# Designing a minibinder for a guanylate kinase-like domain

The target is a guanylate kinase-like domain-containing protein from *Emiliania huxleyi*.

Target sequence: MGEHVSVVVLVGPSGAGKSTLQDAVAARHPDRVLRAVSHTTRAPREGEVDGREYNFVDRAAFEALANAGAFVETAEYSGNQYGSGATARQAAQQGKVCLQVLEPKGAESFRRLRDELGCRFVFVTAPREELVKRI

Starting binder: DELERILENLDYAIEAFEENPDVFAVIAKDEGGGEPILKIYPDSKIDELLKKLREKGIEKFSLEDIEELLR

Predicted starting complex, target first:
């Protein structure tokens, strides 16, 4: 019997459709897969919905969540804070799987929690033929 | 169609993870219309792979690039 898998981390080139894959997997497995939703302190843009693009929180709420250990990784960008991993922790508590798209730095953070969260990694590559076309 | 093939490989990878906790997966899609490739590697190699990708700034990489970095 294998270990419970709570997080599958996708690492791949930008433009590979990783968020489309994330959405498709969640739709394909609605009882098993949680769609990863990061937290941010930036204001929602026109048409964005809390809990969909991000969990939009103010700075005080963000800092409370960070201090409570809710995030696996945090970053600051253009004066706003971003936190990932809360959905992954929820999946572990509920016996579900979170599909988390990350860059290599963020993947290293999840890697350190392999035993805690049952993290597994999938790399999605660009086709060799695409690279050859430039030559 | 290409998305469906990649989703099938993700499903297979998830099953492999549940059966063997010490592996990671690479899914290589083939632009030329061939079969998508699913490769399974020892989990012990993943730390070195992530380090090399970050250090070398490699954002676009093929299966061959990964295999070269893991050599």
């Amino acid at each position: 019997m294998g270990e419970h898998v709570s997080v599958v981390v996708l690492v791949g080139p930008s433009g590979a459709g990783k968020s489309t894959l994330q959405d498709a997997v969640a739709a394909r497995h609605p009882d098993r897969v949680l769609r990863a939703v990061s937290h941010t302190t930036r204001a929602p843009r026109e048409g964005e919905v809390d809990g969909r693009e991000y969990n939009f929180v103010d700075r005080a709420a963000f800092e409370a969540l960070a201090n409570a250990g809710a995030f696996v990784e945090t970053a600051e960008y253009s004066g706003n804070q971003y936190g990932s991993g809360a959905t992954a922790r929820q999946a572990a508590q509920q016996g579900k799987v979170c599909l988390q798209v990350l860059e290599p730095k963020g993947a290293e953070s999840f890697r350190r929690l392999r035993d805690e969260l049952g993290c597994r990694f999938v790399f999605v590559t660009a086709p060799r033929e695409e690279l050859v076309k430039r030559i | 169609d290409e998305l469906e093939r990649i989703l099938e490989n993700l499903d297979y990878a998830i099953e492999a993870f549940e059966e063997n906790p010490d592996v990671f997966a690479v899914i290589a899609k083939d632009e030329g219309g061939g079969e998508p490739i699913l490769k399974i590697y020892p989990d012990s190699k993943i730390d070195e792979l992530l380090k090399k990708l970050r250090e070398k700034g490699i954002e676009k990489f093929s299966l061959e690039d990964i295999e070269e970095l893991l050599r």

All structures and outcomes here are computed predictions, not measurements.

## The binder's helices and pairing strand

What happens when we change the binder's leucine 10 to isoleucine and isoleucine 27 to valine, both touching target Val122? The design ranks about level with the start, which remains the running best. Ile10 shifts to target Leu21 and Val25, while Val27 keeps its contact and backbone pairing. Similar hydrophobic side chains seem tolerated here.

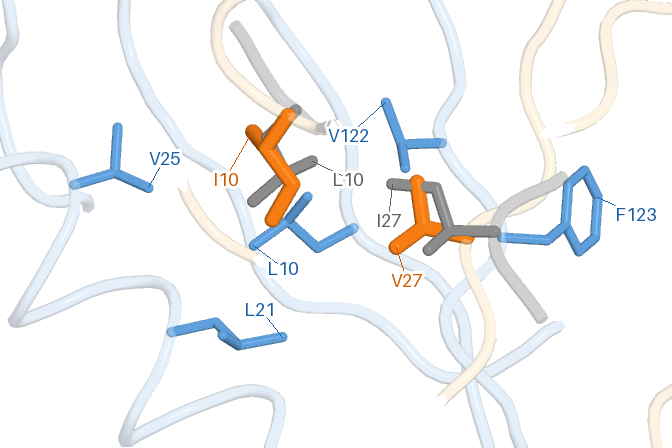
Leucine 10 to isoleucine and isoleucine 27 to valine near target Leu21, Val25 and Val122, with old side chains gray, new ones orange and the target blue. Each close-up shows one of several predicted models, with close polar atoms joined by dashes; the text follows the consensus of the predictions, so the two can differ.

What about leucine 3 to tyrosine, phenylalanine 17 to glutamate and alanine 25 to histidine? Leu3 grazes target Leu21, Phe17 meets target Val8, Arg120 and Val122, and Ala25 pairs with the target's backbone. The predicted loss is large. No reliable binding arrangement emerges, so we cannot separate possible crowding from the cost of charge at a hydrophobic contact.

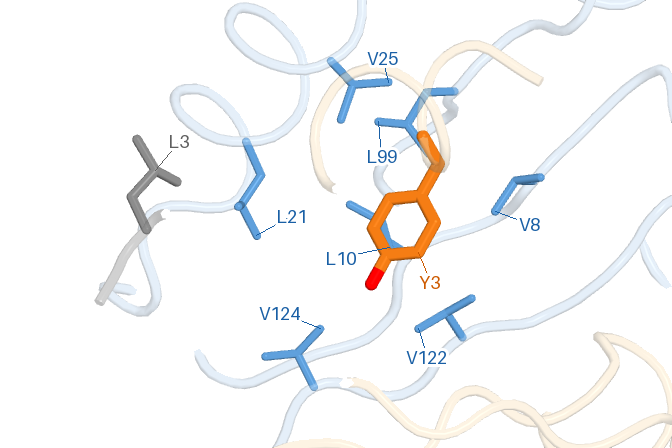
Leucine 3 to tyrosine, overlaid on the earlier pose near target Leu21 and Val25.

Can the binder take leucine 49 to methionine, phenylalanine 61 to isoleucine and leucine 63 to phenylalanine? Leu49 and Phe61 touch target Phe123, and Phe61 and Leu63 reach target Thr125. This design ranks worse. Met49 keeps its contact, but Ile61 only brushes Thr125 and Phe63 finds no steady partner. Losing the ring at 61 may matter.

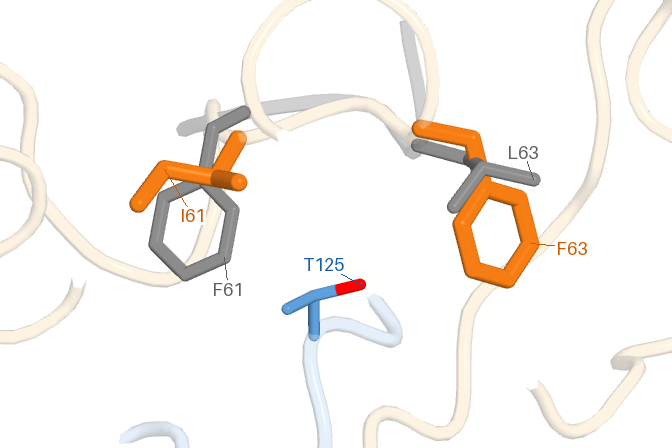
Phenylalanine 61 to isoleucine and leucine 63 to phenylalanine near target Thr125, with the old binder overlaid on the new pose.

How do isoleucine 14 to methionine and isoleucine 46 to valine fare? Ile14 skims target Val8 and Arg32, while Ile46 rests against target Arg111, Phe121 and Phe123. A predicted gain makes this the running best. Met14 remains peripheral, Val46 gives up Phe123, and binder Ile27 gains target Val124. The binder may settle differently, though neither substitution can take sole credit.

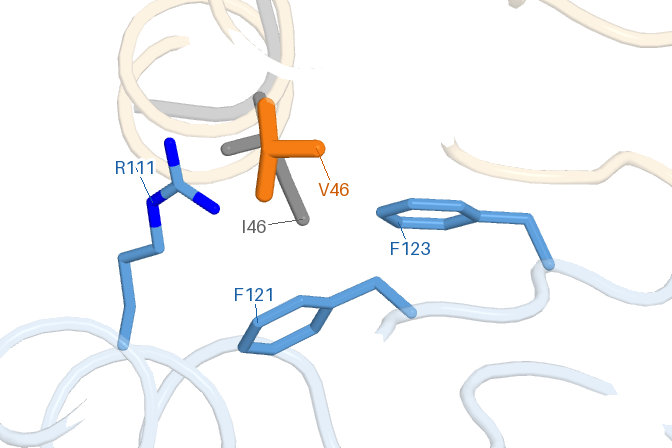
Isoleucine 46 to valine beside target Arg111, Phe121 and Phe123.

What follows from isoleucine 27 to arginine, valine 46 to alanine and aspartate 47 to glutamate? Ile27 contacts target Val122 and Val124, Val46 touches target Arg111 and Phe121, and Asp47 forms a salt bridge with Arg111. Predicted affinity is much lower. Arg27 keeps the backbone pairing but loses the packing, and the other two scarcely reach Arg111. Pairing alone appears insufficient.

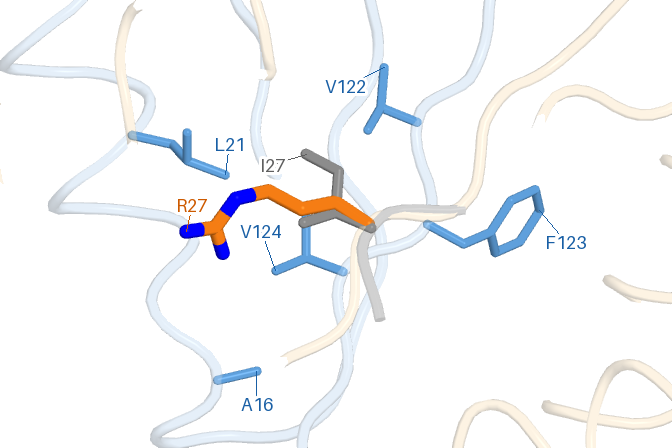
Isoleucine 27 to arginine near target Val122, Phe123 and Val124.

Where do leucine 7 to phenylalanine, leucine 50 to valine and lysine 60 to phenylalanine lead? Leu7 lies against target Ala24, Val25 and Arg28, Leu50 spans target Pro104 to Arg111 and Phe123, and Lys60 grazes target Pro13. The design is far inferior by the score. Phe60 adds packing, but Val50 misses Pro104 and Arg111, and Phe7 and binder Asp11 both lose Arg28. Those losses probably outweigh the addition.

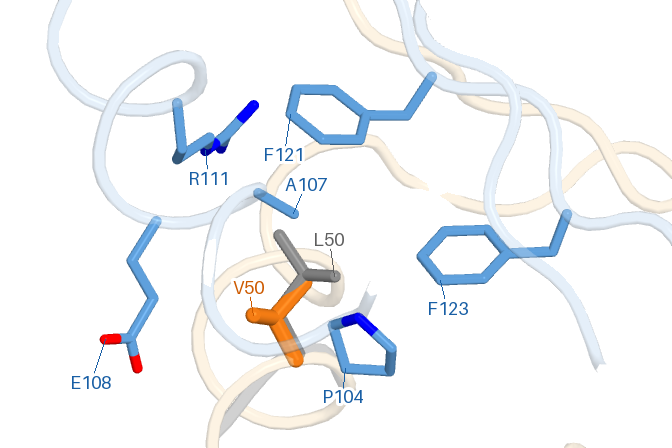
Leucine 50 to valine among target Pro104, Ala107, Glu108, Arg111 and Phe123.

Suppose we change alanine 13 to isoleucine, phenylalanine 24 to isoleucine and aspartate 43 to isoleucine? Ala13 brushes target Val122, Phe24 meets target Phe121 and Phe123, and Asp43 bridges target Arg111 and Arg114. The binder is predicted to bind much worse. Ile13 has no steady contact, Ile24 loses Phe121, and Ile43 cannot form salt bridges. Aromatic contact and charge pairing may both matter.

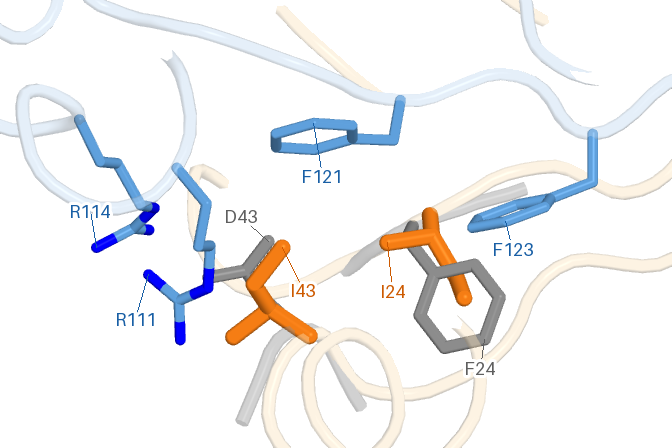
Aspartate 43 to isoleucine and phenylalanine 24 to isoleucine near target Arg111, Arg114, Phe121 and Phe123.

## The binder's loops and their neighbors

What comes of methionine 14 to alanine and proline 21 to tyrosine? Met14 lightly touches target Val8 and Arg32, and Pro21's backbone hydrogen-bonds to target Arg114 and Arg120. The result is a predicted loss. Ala14 loses touch and Tyr21 merely grazes Arg120. Proline's rigidity may have helped position the loop.

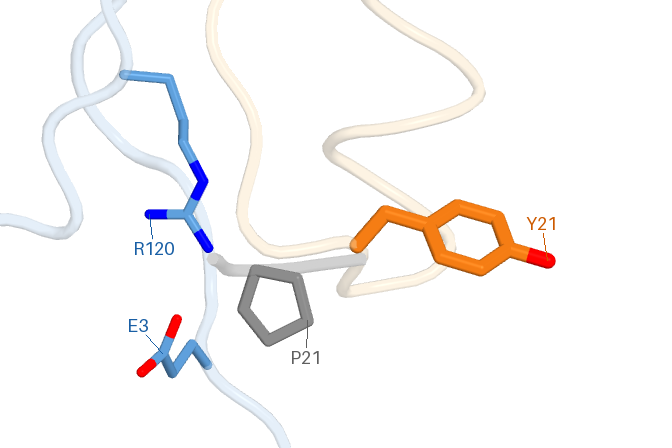
Proline 21 to tyrosine near target Glu3 and Arg120.

How about glutamate 18 to glycine, isoleucine 27 to valine and serine 62 to proline? Glu18 forms a salt bridge with target Arg32, Ile27 touches target Val122 and Val124, and Ser62 meets target Arg128. Predicted affinity is lower. The Arg32, Val124 and Arg128 contacts all disappear. Since Val27 was tolerated earlier, backbone effects of glycine or proline are plausible contributors.

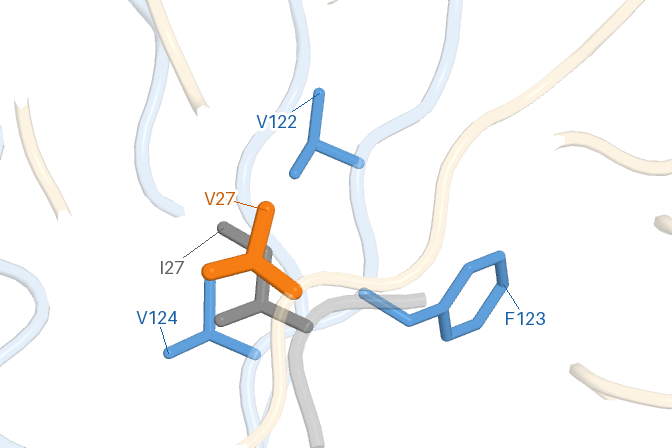
Isoleucine 27 to valine beside target Val122, Phe123 and Val124.

What do lysine 29 to arginine, aspartate 30 to valine and glutamate 59 to serine do? Lys29 contacts target Pro127 and Glu130, Asp30 has no steady partner, and Glu59 sits near the like-charged target Glu103. This design ranks better and becomes the running best. Arg29 keeps the Glu130 salt bridge, hydrogen-bonds to the backbones of target Pro13 and Thr125, and extends its packing to target Ser14 and Val124 through Ala126. Val30 just reaches Pro127. Arginine's broad, bond-donating tip and the relief of repulsion by Ser59 could both help.

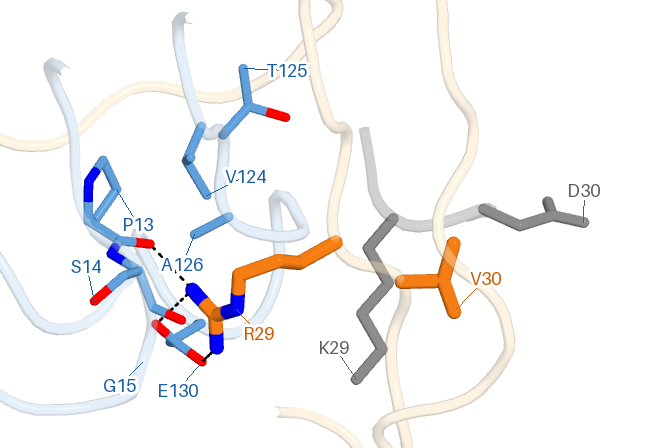
Lysine 29 to arginine and aspartate 30 to valine near target Pro13, Ser14, Thr125 and Glu130.

What if we change phenylalanine 17 to leucine, valine 26 to leucine and aspartate 43 to glutamate? Phe17 touches target Arg120 and Val122, Val26 skims target Phe123 and Thr125, and Asp43 bridges target Arg111 and Arg114. The design is inferior by the score. Leu26 packs more closely and Glu43 adds a bridge to Arg120, but Leu17 leaves Val122 and binder Arg29 loses target Pro13. The contacts give no clear explanation.

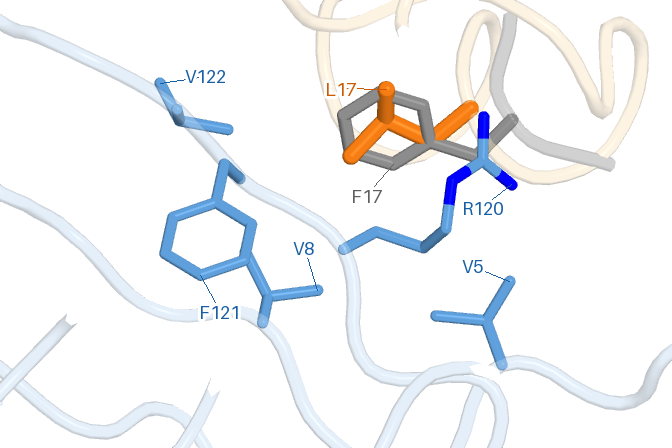
Phenylalanine 17 to leucine near target Val8, Arg120 and Val122.

How does the binder respond to leucine 53 to glutamate and phenylalanine 61 to isoleucine? Leu53 contacts target Pro104 and Phe123, while Phe61 covers target Val11 through Pro13, Phe123 and Thr125. A large predicted loss follows. Glu53 hydrogen-bonds to target Gly12 but brings charge into hydrophobic surroundings, and Ile61 keeps only a backbone bond to Thr125. Both designs with Ile61 suggest that this site prefers a ring.

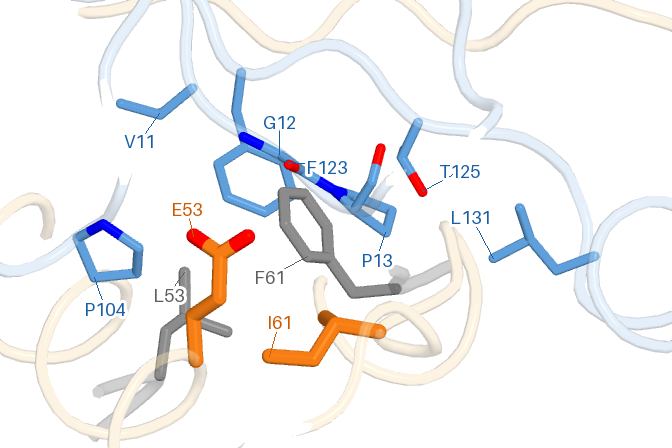
Phenylalanine 61 to isoleucine and leucine 53 to glutamate among target Gly12, Pro13, Pro104 and Phe123.

And leucine 7 to alanine, glutamate 18 to lysine and lysine 60 to asparagine? Leu7 meets target Ala24, Val25 and Arg28, Glu18 bridges target Arg32, and Lys60 touches target Pro13 and Leu131. Predicted affinity is essentially unchanged, and the running best stands. Ala7 retains only Arg28, Lys18 faces a like charge, and Asn60 makes little contact. New packing by binder Leu3 and Ile6 may compensate.

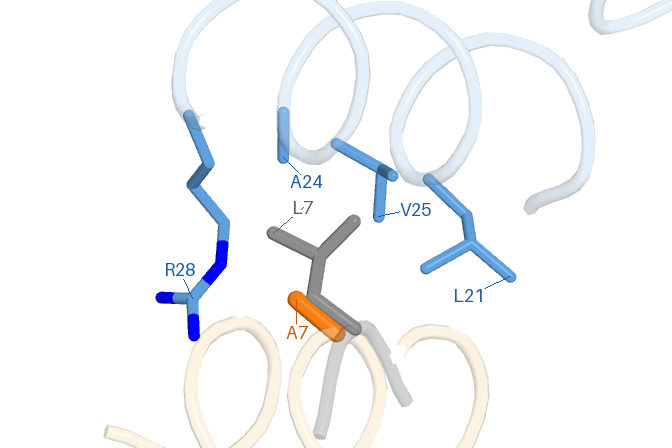
Leucine 7 to alanine near target Ala24, Val25 and Arg28.

What happens with glutamate 18 to lysine, valine 30 to glutamate and glutamate 31 to proline? Glu18 pairs with target Arg32, Val30 brushes target Pro127, and Glu31 touches Pro127 and target Glu129. This one is predicted to bind worse. Lys18 again faces Arg32, Glu30 stays peripheral, and Pro31 loses Glu129. Because Lys18 was tolerated before, the loop substitutions are likelier causes.

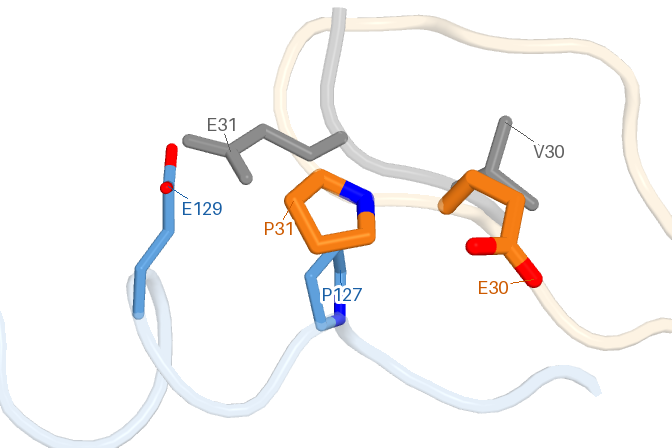
Glutamate 31 to proline and valine 30 to glutamate near target Pro127 and Glu129.

## Around the target's strand and adjoining loops

How do phenylalanine 17 to histidine, alanine 25 to valine and leucine 50 to glutamate compare? Phe17 contacts target Arg120 and Val122, Ala25 pairs with the target strand, and Leu50 lies between target Phe123 and the helix bearing Ala107. The design ranks far worse. His17 trades Val122 for target Phe121, Val25 stays paired, and Glu50 bridges target Arg111 but sheds most of leucine's packing. A salt bridge seems a poor replacement for that fit.

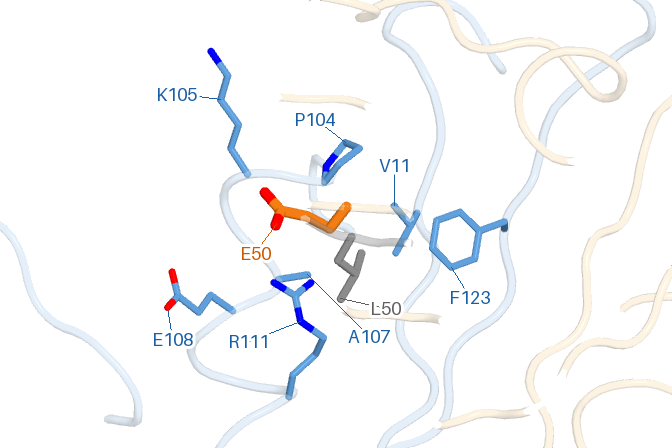
Leucine 50 to glutamate among target Pro104, Ala107, Arg111 and Phe123.

What about isoleucine 6 to alanine and glutamate 31 to proline? Ile6 grazes target Ser14 and Leu21, and Glu31 meets target Pro127 and Glu129. Predicted affinity falls. Ala6 only skims Leu21, and Pro31 shifts to target Glu130. Both Pro31 designs rank lower, so proline may constrain this loop unfavorably.

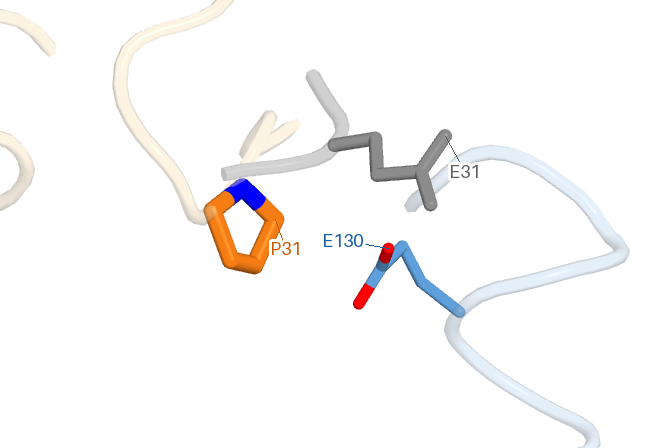
Glutamate 31 to proline near target Glu130, with the old binder overlaid on the new pose.

Can we change arginine 29 to tyrosine, serine 62 to leucine and aspartate 65 to glutamine? Arg29 links target Pro13, Thr125 and Glu130, Ser62 touches target Arg128, and Asp65 brushes target Leu131. The predicted loss is large. The binder shifts, leaving Tyr29 with faint contacts, Leu62 without a steady partner and Gln65 against target Pro104. Losing arginine's charge and hydrogen bonds is a likely contributor.

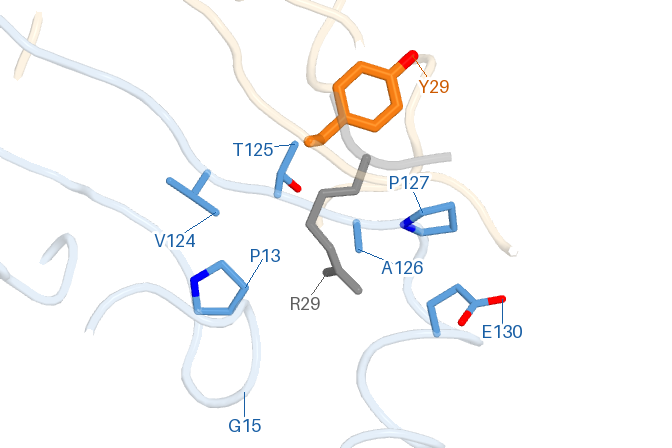
Arginine 29 to tyrosine near target Pro13, Thr125 and Glu130.

What results from aspartate 11 to tryptophan, phenylalanine 24 to valine and isoleucine 27 to lysine? Asp11 bonds with target Arg28 and His29, Phe24 meets target Phe121 and Phe123, and Ile27 contacts target Val122 while pairing with the strand. The design is predicted to bind far worse. Trp11 exchanges polar bonds for packing against target Val25 and Val33, while Val24 and Lys27 lose steady contact. Disrupting the strand interface probably costs heavily.

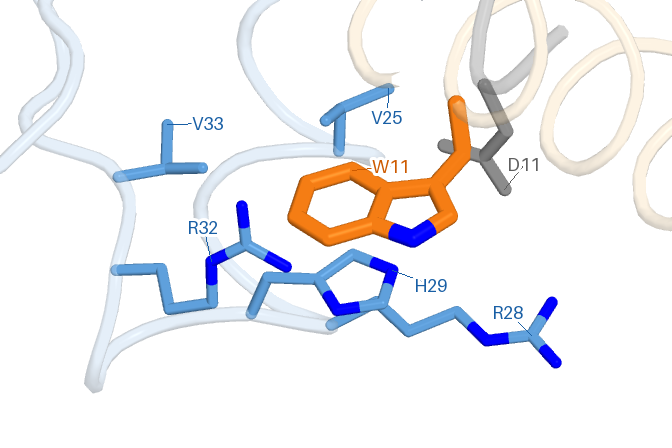
Aspartate 11 to tryptophan near target Val25, Arg28, His29 and Val33.

## What this target wants

The overall best combines isoleucine 14 to methionine, isoleucine 46 to valine, lysine 29 to arginine, aspartate 30 to valine and glutamate 59 to serine. It ranks far better than the start, with a confidently predicted interface.

Final binder: DELERILENLDYAMEAFEENPDVFAVIARVEGGGEPILKIYPDSKVDELLKKLREKGISKFSLEDIEELLR

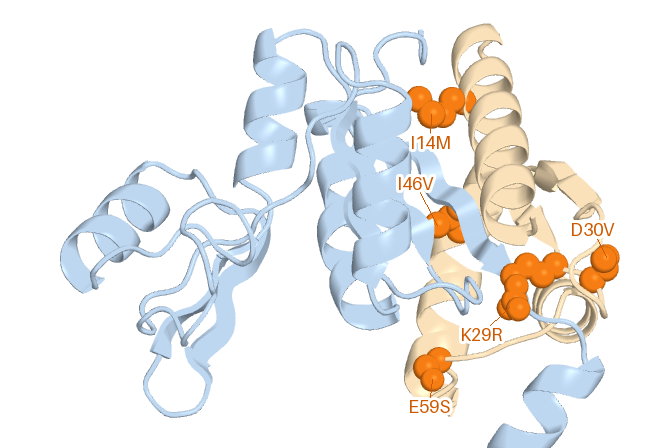
The final complex, with the target pale blue, the binder pale orange and side chains that differ from the start as orange spheres.

The predictions favor a binder strand that pairs through positions 25 and 27 with target Phe121 through Thr125, surrounded by hydrophobic side chains. These include phenylalanine at 17, 24 and 61, isoleucine at 27, valine at 46, and leucine at 50 and 53.

Around that core, they favor Arg29 reaching toward target Glu130, Asp11 facing target Arg28, and Asp43 and Asp47 facing target Arg111. Binder positions 7 and 18 look more forgiving.

They disfavor charge at binder positions 27, 50 and 53, loss of the phenylalanine rings, and proline at 31. Because substitutions always came in groups, each preference remains an inference.